We start with a nanobody of 123 residues, set against a bacterial DUF2384 domain-containing protein.

The target sequence: MAWRVVEHQDQVWKVSVAAERCANMTLWQLVLAFRSAGPESTAFWKPYPLQSSSKSSLFAEAERISDDRIAELLAEHVD

The starting nanobody: QVQLVETGGGLVQAGGSLRLSCAASGSTSGIRVMGWFRQAPGKEREFVATISWRRGRPYYADSVKGRFTISRDNGKNMVYLQMHSLKPEDTAIYYCAAFVRRGEGSTRTDEYWGQGTQVTVSS

Backbone model:
């Protein structure tokens, strides 16, 4: 279901990966989707500076993103 | 590994009450959050309530605020959902969930789910 699940300030967030094609390029851009499991409708999307010529390579490289980096991106948005 | 077992589901008339229980067993020391989610036929599983394990801080879906109360008993590794003023719209399979940290200091959790318990509210 979720790519990763992260706890932040007593709330659970589900994080998913997606790919967005740049209109003028042949590359795929990684996008992270954050969705709170709590009552707030605080789903948001955040582009991540990772690109690849294929979706499969993009998602394989995304596995190397640290859990700390994911938590930092979440905290920047919600804090 | 964490195992979750729900009890307390059943058939109840609209306006009635039920209390769901969820027992956690196995490697429970890393539990950070527990809660309840529900799935009605033909719908996606939706959030109902969560409670943080250490602080006991609850969160509720808007549709259940004022009617449902989540609580926990750390000593017994139990989480409860007290449901009042039940409506036919509350009819669903209710799933217990636990979110367990991967290691000391880790922000990442693994999610564990129970088998679900049916709640049916008739008019």
């Amino acid at each position: 279901m979720a790519w990763r699940v992260v706890e932040h300030q007593d709330q659970v967030w589900k994080v998913s990966v997606a790919a967005e094609r740049c209109a003028n390029m042949t590359l795929w851009q990684l996008v992270l989707a954050f969705r709170s499991a709590g009552p707030e409708s605080t789903a948001f999307w955040k582009p991540y500076p990772l690109q690849s010529s294929s979706k499969s390579s993009l998602f394989a490289e995304a596995e190397r993103i640290s859990d700390d980096r994911i938590a930092e991106l979440l905290a920047e948005h919600v804090d | 590994q964490v195992q979750l077992v729900e009890t307390g589901g059943g058939l109840v008339q609209a306006g009635g009450s039920l209390r769901l229980s969820c027992a956690a067993s196995g490697s429970t020391s890393g539990i950070r959050v527990m809660g309840w989610f529900r799935q009605a036929p033909g719908k996606e599983r939706e959030f109902v309530a969560t409670i943080s394990w250490r602080r006991g801080r609850p969160y509720y879906a808007d549709s259940v605020k004022g009617r449902f109360t989540i609580s926990r008993d750390n000593g017994k590794n139990m989480v409860y959902l007290q449901m009042h003023s039940l409506k036919p719209e509350d009819t669903a399979i209710y799933y217990c969930a636990a979110f367990v940290r991967r290691g000391e200091g880790s922000t990442r959790t693994d999610e564990y789910w129970g088998q679900g318990t049916q709640v049916t509210v008739s008019s």

Every structure here is predicted, and every effect comes from the model's scoring of the interface, not from measurement. Numbering runs sequentially along each chain, with no antibody scheme.

The nanobody's CDR3 lies along a target strand, where Thr107 and Thr109 make backbone hydrogen bonds to the target's Glu7 and Val5. Binder Phe99 rests on target Val5 and Val12, while CDR2 gathers around target Asp10 and Gln11. Framework phenylalanines meet the target loop at Ala37. Salt bridges join the binder's Arg32, Arg55, Arg108 and Glu111 to the target's Glu7, Asp10, Asp67 and Lys14, respectively.

Each mutant is made from the best design so far, which we call the parent, and is compared with it.

## Position 99: tyrosine

Tyrosine in place of the binder's Phe99 ranks higher. Both rings lie against the target's Val5 and Val12, so the contacts don't tell us what the added hydroxyl contributes. This CDR3 mutant becomes the parent.

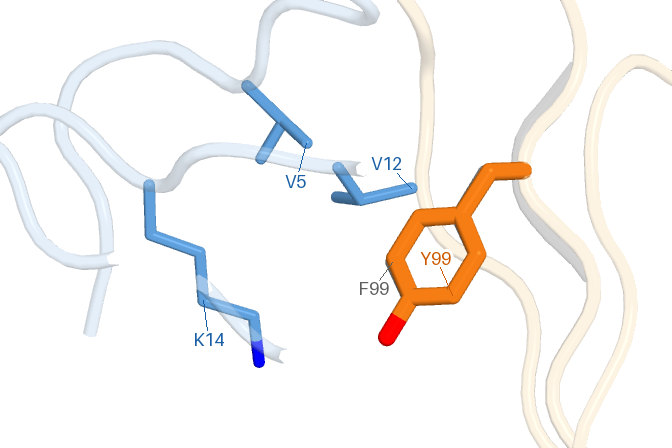
Tyrosine (orange) in place of Phe99 (gray), with the target's Val5, Val12 and Lys14 in blue. The close-ups each come from a single predicted structure, whose polar contacts are dashed; the text goes by what most predictions agree on, which may be fewer bonds.

## Position 99: alanine

With alanine in place of Tyr99, predicted binding is greatly reduced. The model can no longer place the nanobody reliably, so we have only the old contacts to reason from. A methyl group probably leaves bare the two target valines that the ring covers.

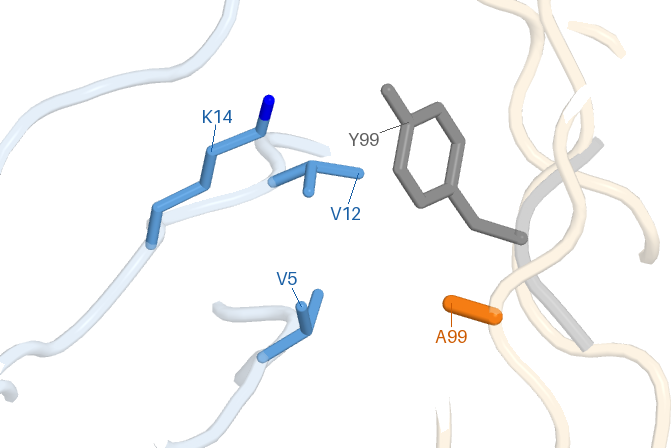
Alanine in place of Tyr99, beside target Val5, Val12 and Lys14.

## Positions 99 and 108: tryptophan and glutamine

Tryptophan in place of Tyr99, together with glutamine in place of Arg108, is far inferior by the score. No dependable complex emerges. The larger ring may crowd the target's valines, and neutral glutamine cannot keep the salt bridge to target Asp67, but we can't divide the blame from this mutant.

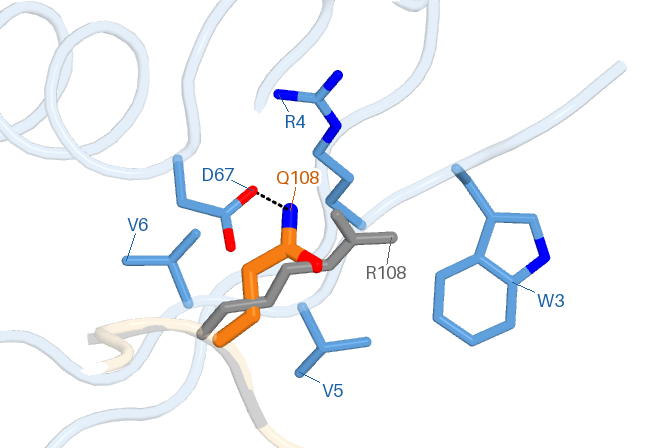
Glutamine in place of Arg108, with target Trp3, Arg4, Val5, Val6 and Asp67.

## Position 32: histidine

Over in CDR1, histidine in place of Arg32 ranks far lower. The parent's arginine forms a salt bridge with target Glu7, whereas the mutant's docking is uncertain. Histidine is shorter and mostly uncharged, but this result alone doesn't say whether the trouble is losing arginine or accommodating a ring.

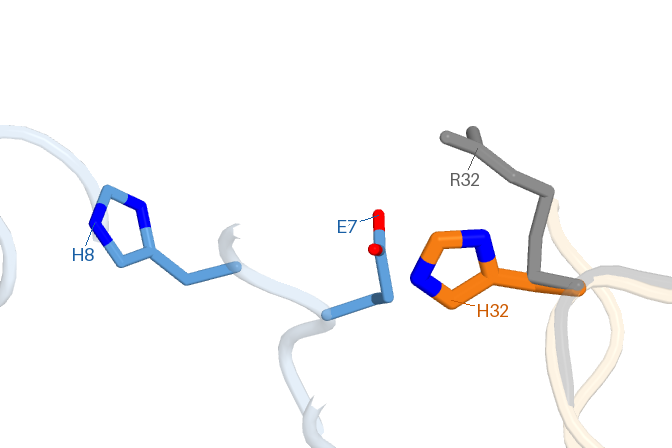
Histidine in place of Arg32, laid onto the parent's pose near target Glu7 and His8.

## Positions 52 and 108: histidine and asparagine

A mutant with histidine in place of Ser52 and asparagine in place of Arg108 is much less likely to bind, by the model. It has no trustworthy pose to inspect. In the parent, the small CDR2 serine sits against target Asp10, where histidine might not fit. Asparagine also gives up the charge that pairs with target Asp67, so either mutation could be responsible.

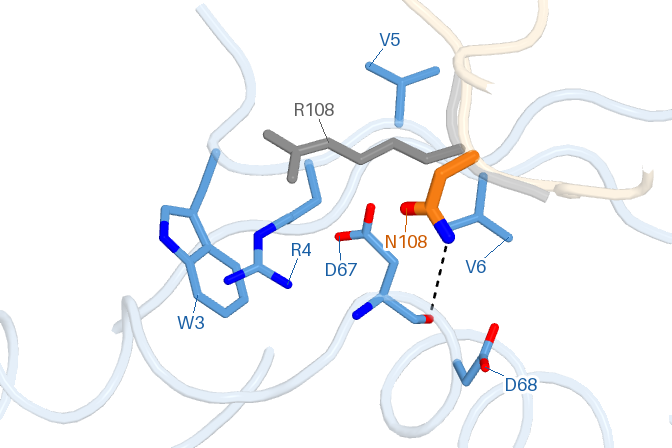
Asparagine in place of Arg108, among target residues including Arg4, Asp67 and Asp68.

## Positions 109 and 111: serine and arginine

Now we put serine in place of Thr109 and arginine in place of Glu111, and the mutant underperforms badly in silico. The model settles on no clear arrangement. Serine could in principle keep the backbone bond to target Val5, while arginine would face target Lys14 with a like charge. That makes the charge reversal the likelier cause, though it isn't tested alone.

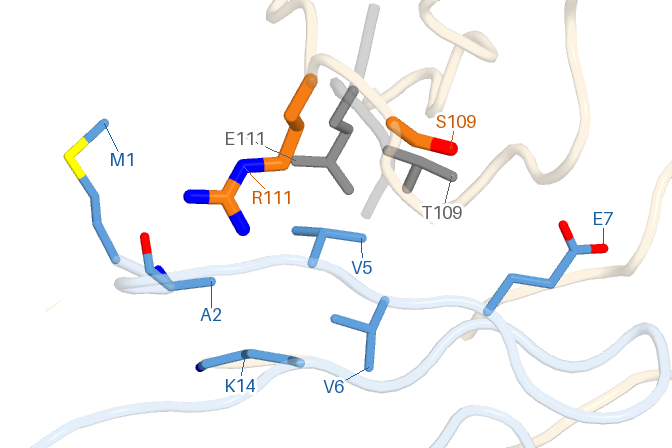
Serine in place of Thr109 and arginine in place of Glu111, with target residues including Val5, Glu7 and Lys14.

## Position 108: serine

Serine in place of Arg108, on its own, sharply reduces predicted binding. The parent's arginine lies against target Arg4, despite their like charges, and pairs with Asp67 on a target helix. With serine, the binding mode becomes uncertain, plausibly because both reach and charge are gone. Losing arginine may therefore be enough to explain the two double mutants that replace it.

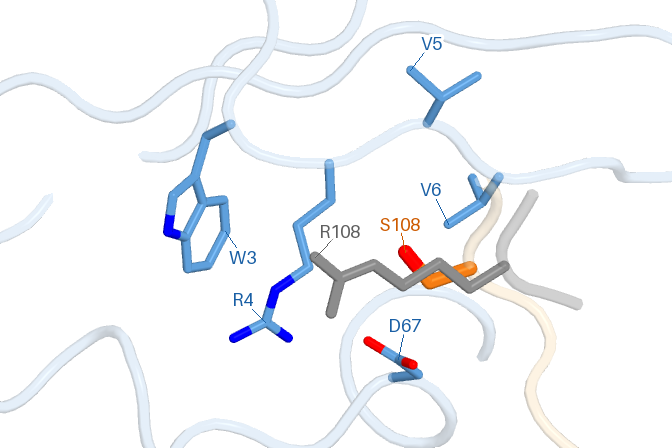
Serine in place of Arg108, near target Trp3 through Val6 and Asp67.

## Position 59: phenylalanine

In CDR2, phenylalanine in place of Tyr59 is superior by the score. Tyrosine touches the target's Gln11 and Pro39, while phenylalanine touches Asp10 and Gln11. Dropping the hydroxyl may let the ring settle closer to the target's Asp10 loop. We carry Phe59 forward alongside Tyr99.

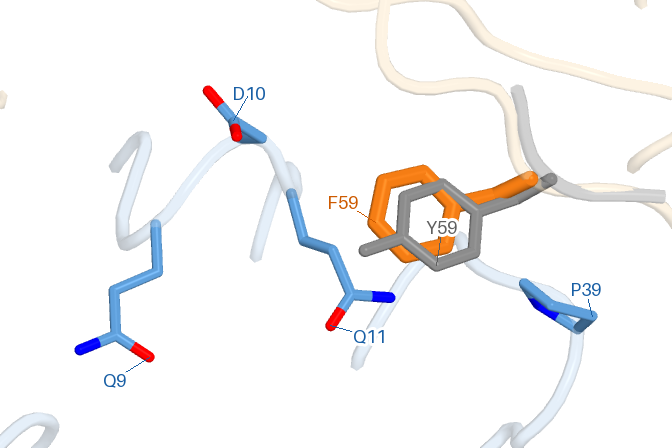
Phenylalanine in place of Tyr59, with target Gln9, Asp10, Gln11 and Pro39.

## Position 59: glutamate

Glutamate in place of Phe59 ranks far below the new parent. The predicted complex is too uncertain to read, but chemistry suggests two costs: the ring's packing disappears, and a negative charge arrives next to target Asp10.

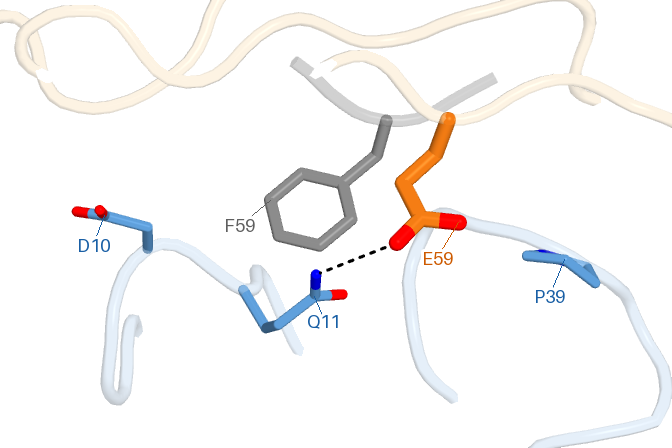
Glutamate in place of Phe59, beside target Asp10, Gln11 and Pro39.

## Position 109: leucine

Back in CDR3, leucine in place of Thr109 improves predicted binding. The backbone hydrogen bond to target Val5 stays, and the residue now also nestles against target Val5, Val6 and Glu7. The longer, nonpolar side chain seems to reinforce the strand pairing with hydrophobic contact. Leu109 joins the parent.

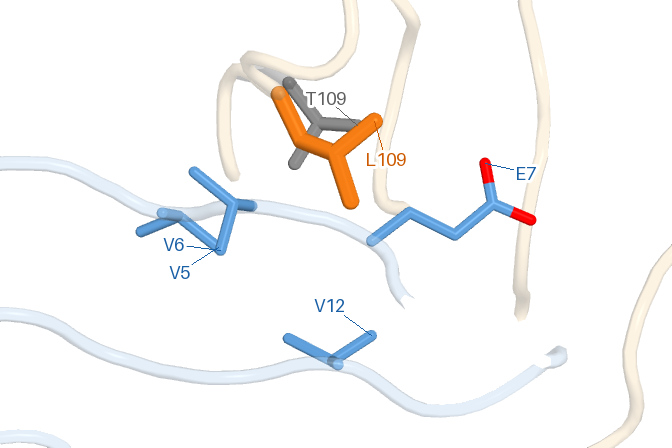
Leucine in place of Thr109, with target Val5, Val6, Glu7 and Val12.

## Position 59: tryptophan

With tryptophan in place of Phe59, predicted binding is essentially unchanged. In this parent, phenylalanine reaches target Pro39 as well as Asp10 and Gln11, and tryptophan meets the same residues. The binder's Asp62 also comes near the target's Glu40, a like charge. There appears to be room for the bigger ring but no net benefit, so Phe59 stays.

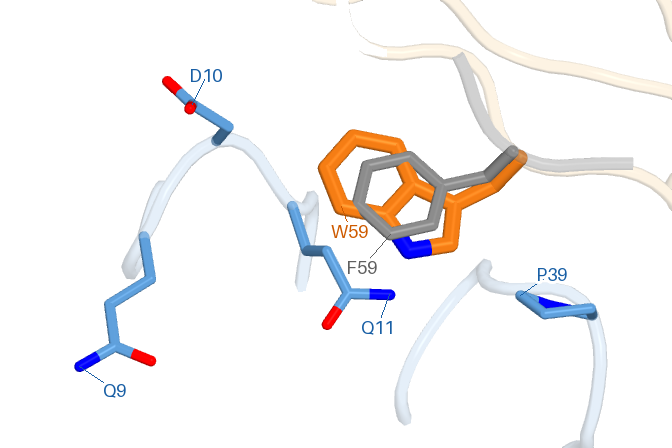
Tryptophan in place of Phe59, near target Gln9, Asp10, Gln11 and Pro39.

## Position 99: glutamate

Glutamate in place of Tyr99 makes the nanobody far less likely to bind, by the model. As with alanine, no convincing pose results. The target's Val5 and Val12 form a greasy surface, which would offer a carboxylate little in return for shedding its water.

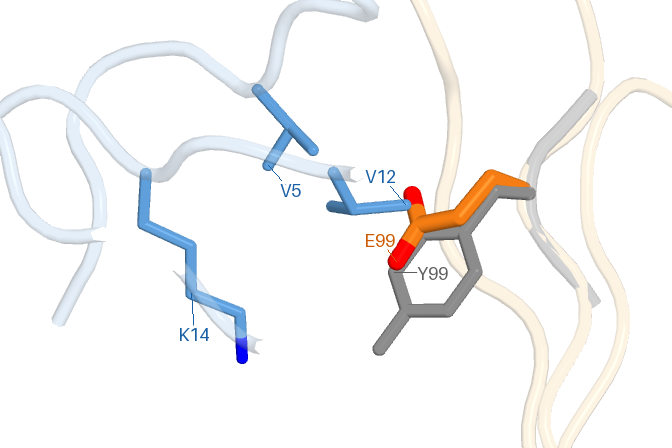
Glutamate in place of Tyr99, overlaid on the parent's pose with target Val5, Val12 and Lys14.

## Position 99: phenylalanine

Phenylalanine in place of Tyr99, a return to the starting residue, ranks about level with the parent. The ring keeps its contact with target Val12 and loses the one with Val5. Tyrosine's earlier advantage doesn't show in this background, which suggests that the ring matters more than the hydroxyl. The parent keeps Tyr99.

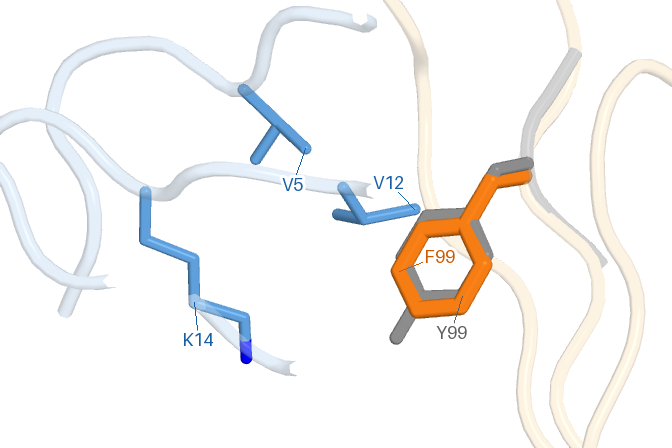
Phenylalanine in place of Tyr99, beside target Val5, Val12 and Lys14.

## Position 108: tyrosine

Tyrosine in place of Arg108 underperforms in silico. It still leans on target Arg4 and Asp67, but the salt bridge is gone, as is the backbone bond between binder Thr107 and target Glu7. The drop is milder than with serine, so bulk may do part of arginine's job, with charge supplying the rest.

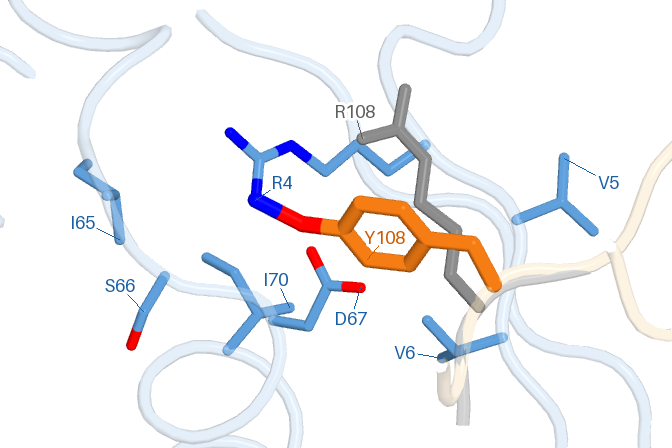
Tyrosine in place of Arg108, with target residues including Arg4, Val6, Asp67 and Ile70.

## Positions 103 and 107: arginine and proline

Arginine in place of Gly103, with proline in place of Thr107, outperforms the parent in silico. Proline keeps the backbone bond to target Glu7 and the contact with Ala71, and adds Asp67 and Asp68 on the target helix. Its ring may also stiffen CDR3. Position 103 has no consistent contact before or after, and a salt bridge from binder Arg57 to target Asp10 is lost. The contacts point toward proline, but neither mutation is isolated, and both go forward.

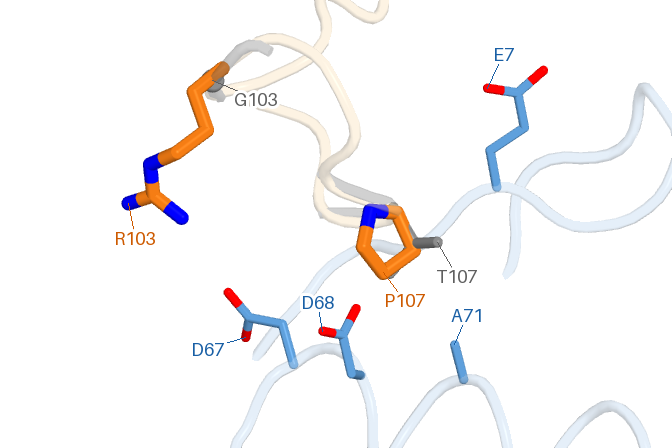
Proline in place of Thr107 and arginine in place of Gly103, with target Glu7, Asp67, Asp68 and Ala71.

## Position 32: threonine

Threonine in place of Arg32 is about equal by the score. It still touches target Glu7, though without a salt bridge. Meanwhile binder Arg101 pairs with Glu7, and binder Arg57 regains its bridge to target Asp10, which may compensate. So Arg32 is replaceable in this background, and lost charge alone may not explain the histidine result. The parent stays as it is.

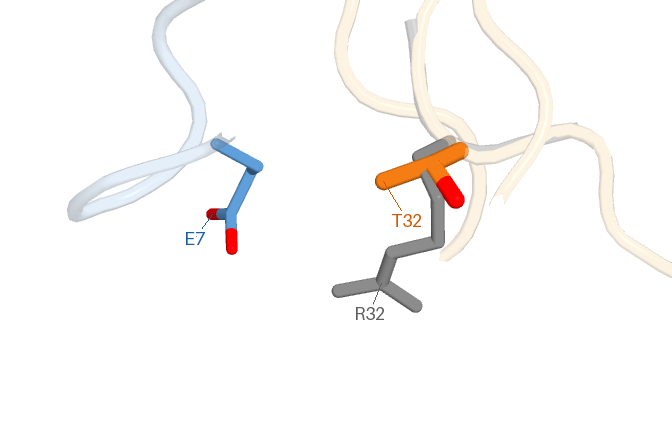
Threonine in place of Arg32, next to target Glu7.

## Position 109: phenylalanine

Phenylalanine in place of Leu109 is far inferior by the score. Locally it keeps leucine's backbone bond and its contacts with target Val5, Val6 and Glu7. Elsewhere, binder Phe59 picks up target Pro39, and binder Arg108 bonds to the backbone of target Trp3. But Glu7 loses both its pairing with binder Arg32 and its backbone bond to binder Pro107. The bulky ring probably shifts the interface, and we keep leucine.

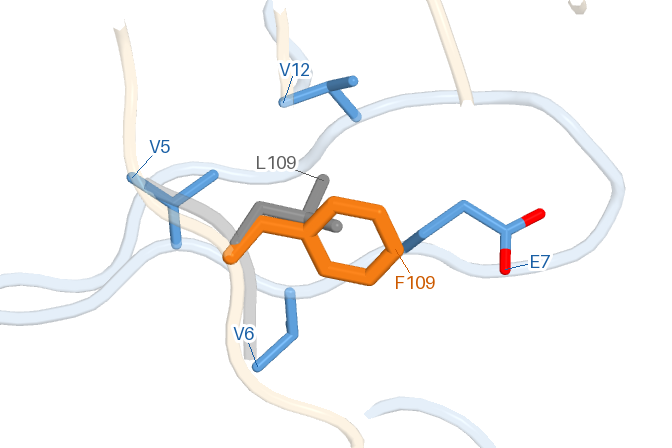
Phenylalanine in place of Leu109, with target Val5, Val6, Glu7 and Val12.

## The resulting design and what the target wants

The best design overall is: QVQLVETGGGLVQAGGSLRLSCAASGSTSGIRVMGWFRQAPGKEREFVATISWRRGRPFYADSVKGRFTISRDNGKNMVYLQMHSLKPEDTAIYYCAAYVRRREGSPRLDEYWGQGTQVTVSS

It carries Phe59, Tyr99, Arg103, Pro107 and Leu109. It ranks far higher than the starting nanobody, and the model is confident of its interface.

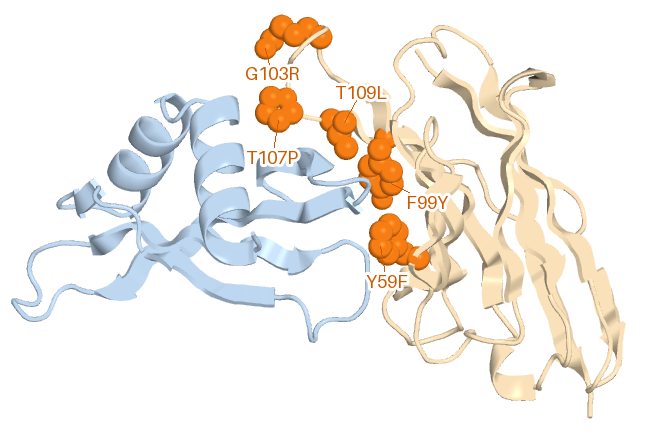
The whole final complex, with the target in pale blue, the binder in pale orange and the side chains that differ from the start as orange spheres.

The predictions favor a CDR3 that pairs backbone to backbone with the target's Val5 and Glu7, with well-fitted side chains around it. On the binder, that means leucine at 109, tyrosine or phenylalanine at 99 over the target's valines, and arginine at 108 reaching target Asp67. Proline at 107, against the target helix, is favored at least in company with Arg103.

In CDR2, the predictions favor an aromatic ring at 59, with phenylalanine and tryptophan about equal. The best design also keeps salt bridges from binder Arg32, Arg55 and Glu111 to target Glu7, Asp10 and Lys14, although threonine is tolerated at 32 and Arg55 is never varied.

What the model disfavors in the binder is glutamate at 59 or 99, alanine at 99, histidine at 32, phenylalanine at 109, and giving up Arg108. Reversing the charge at 111 is suspect too, though we see it only in a double mutant.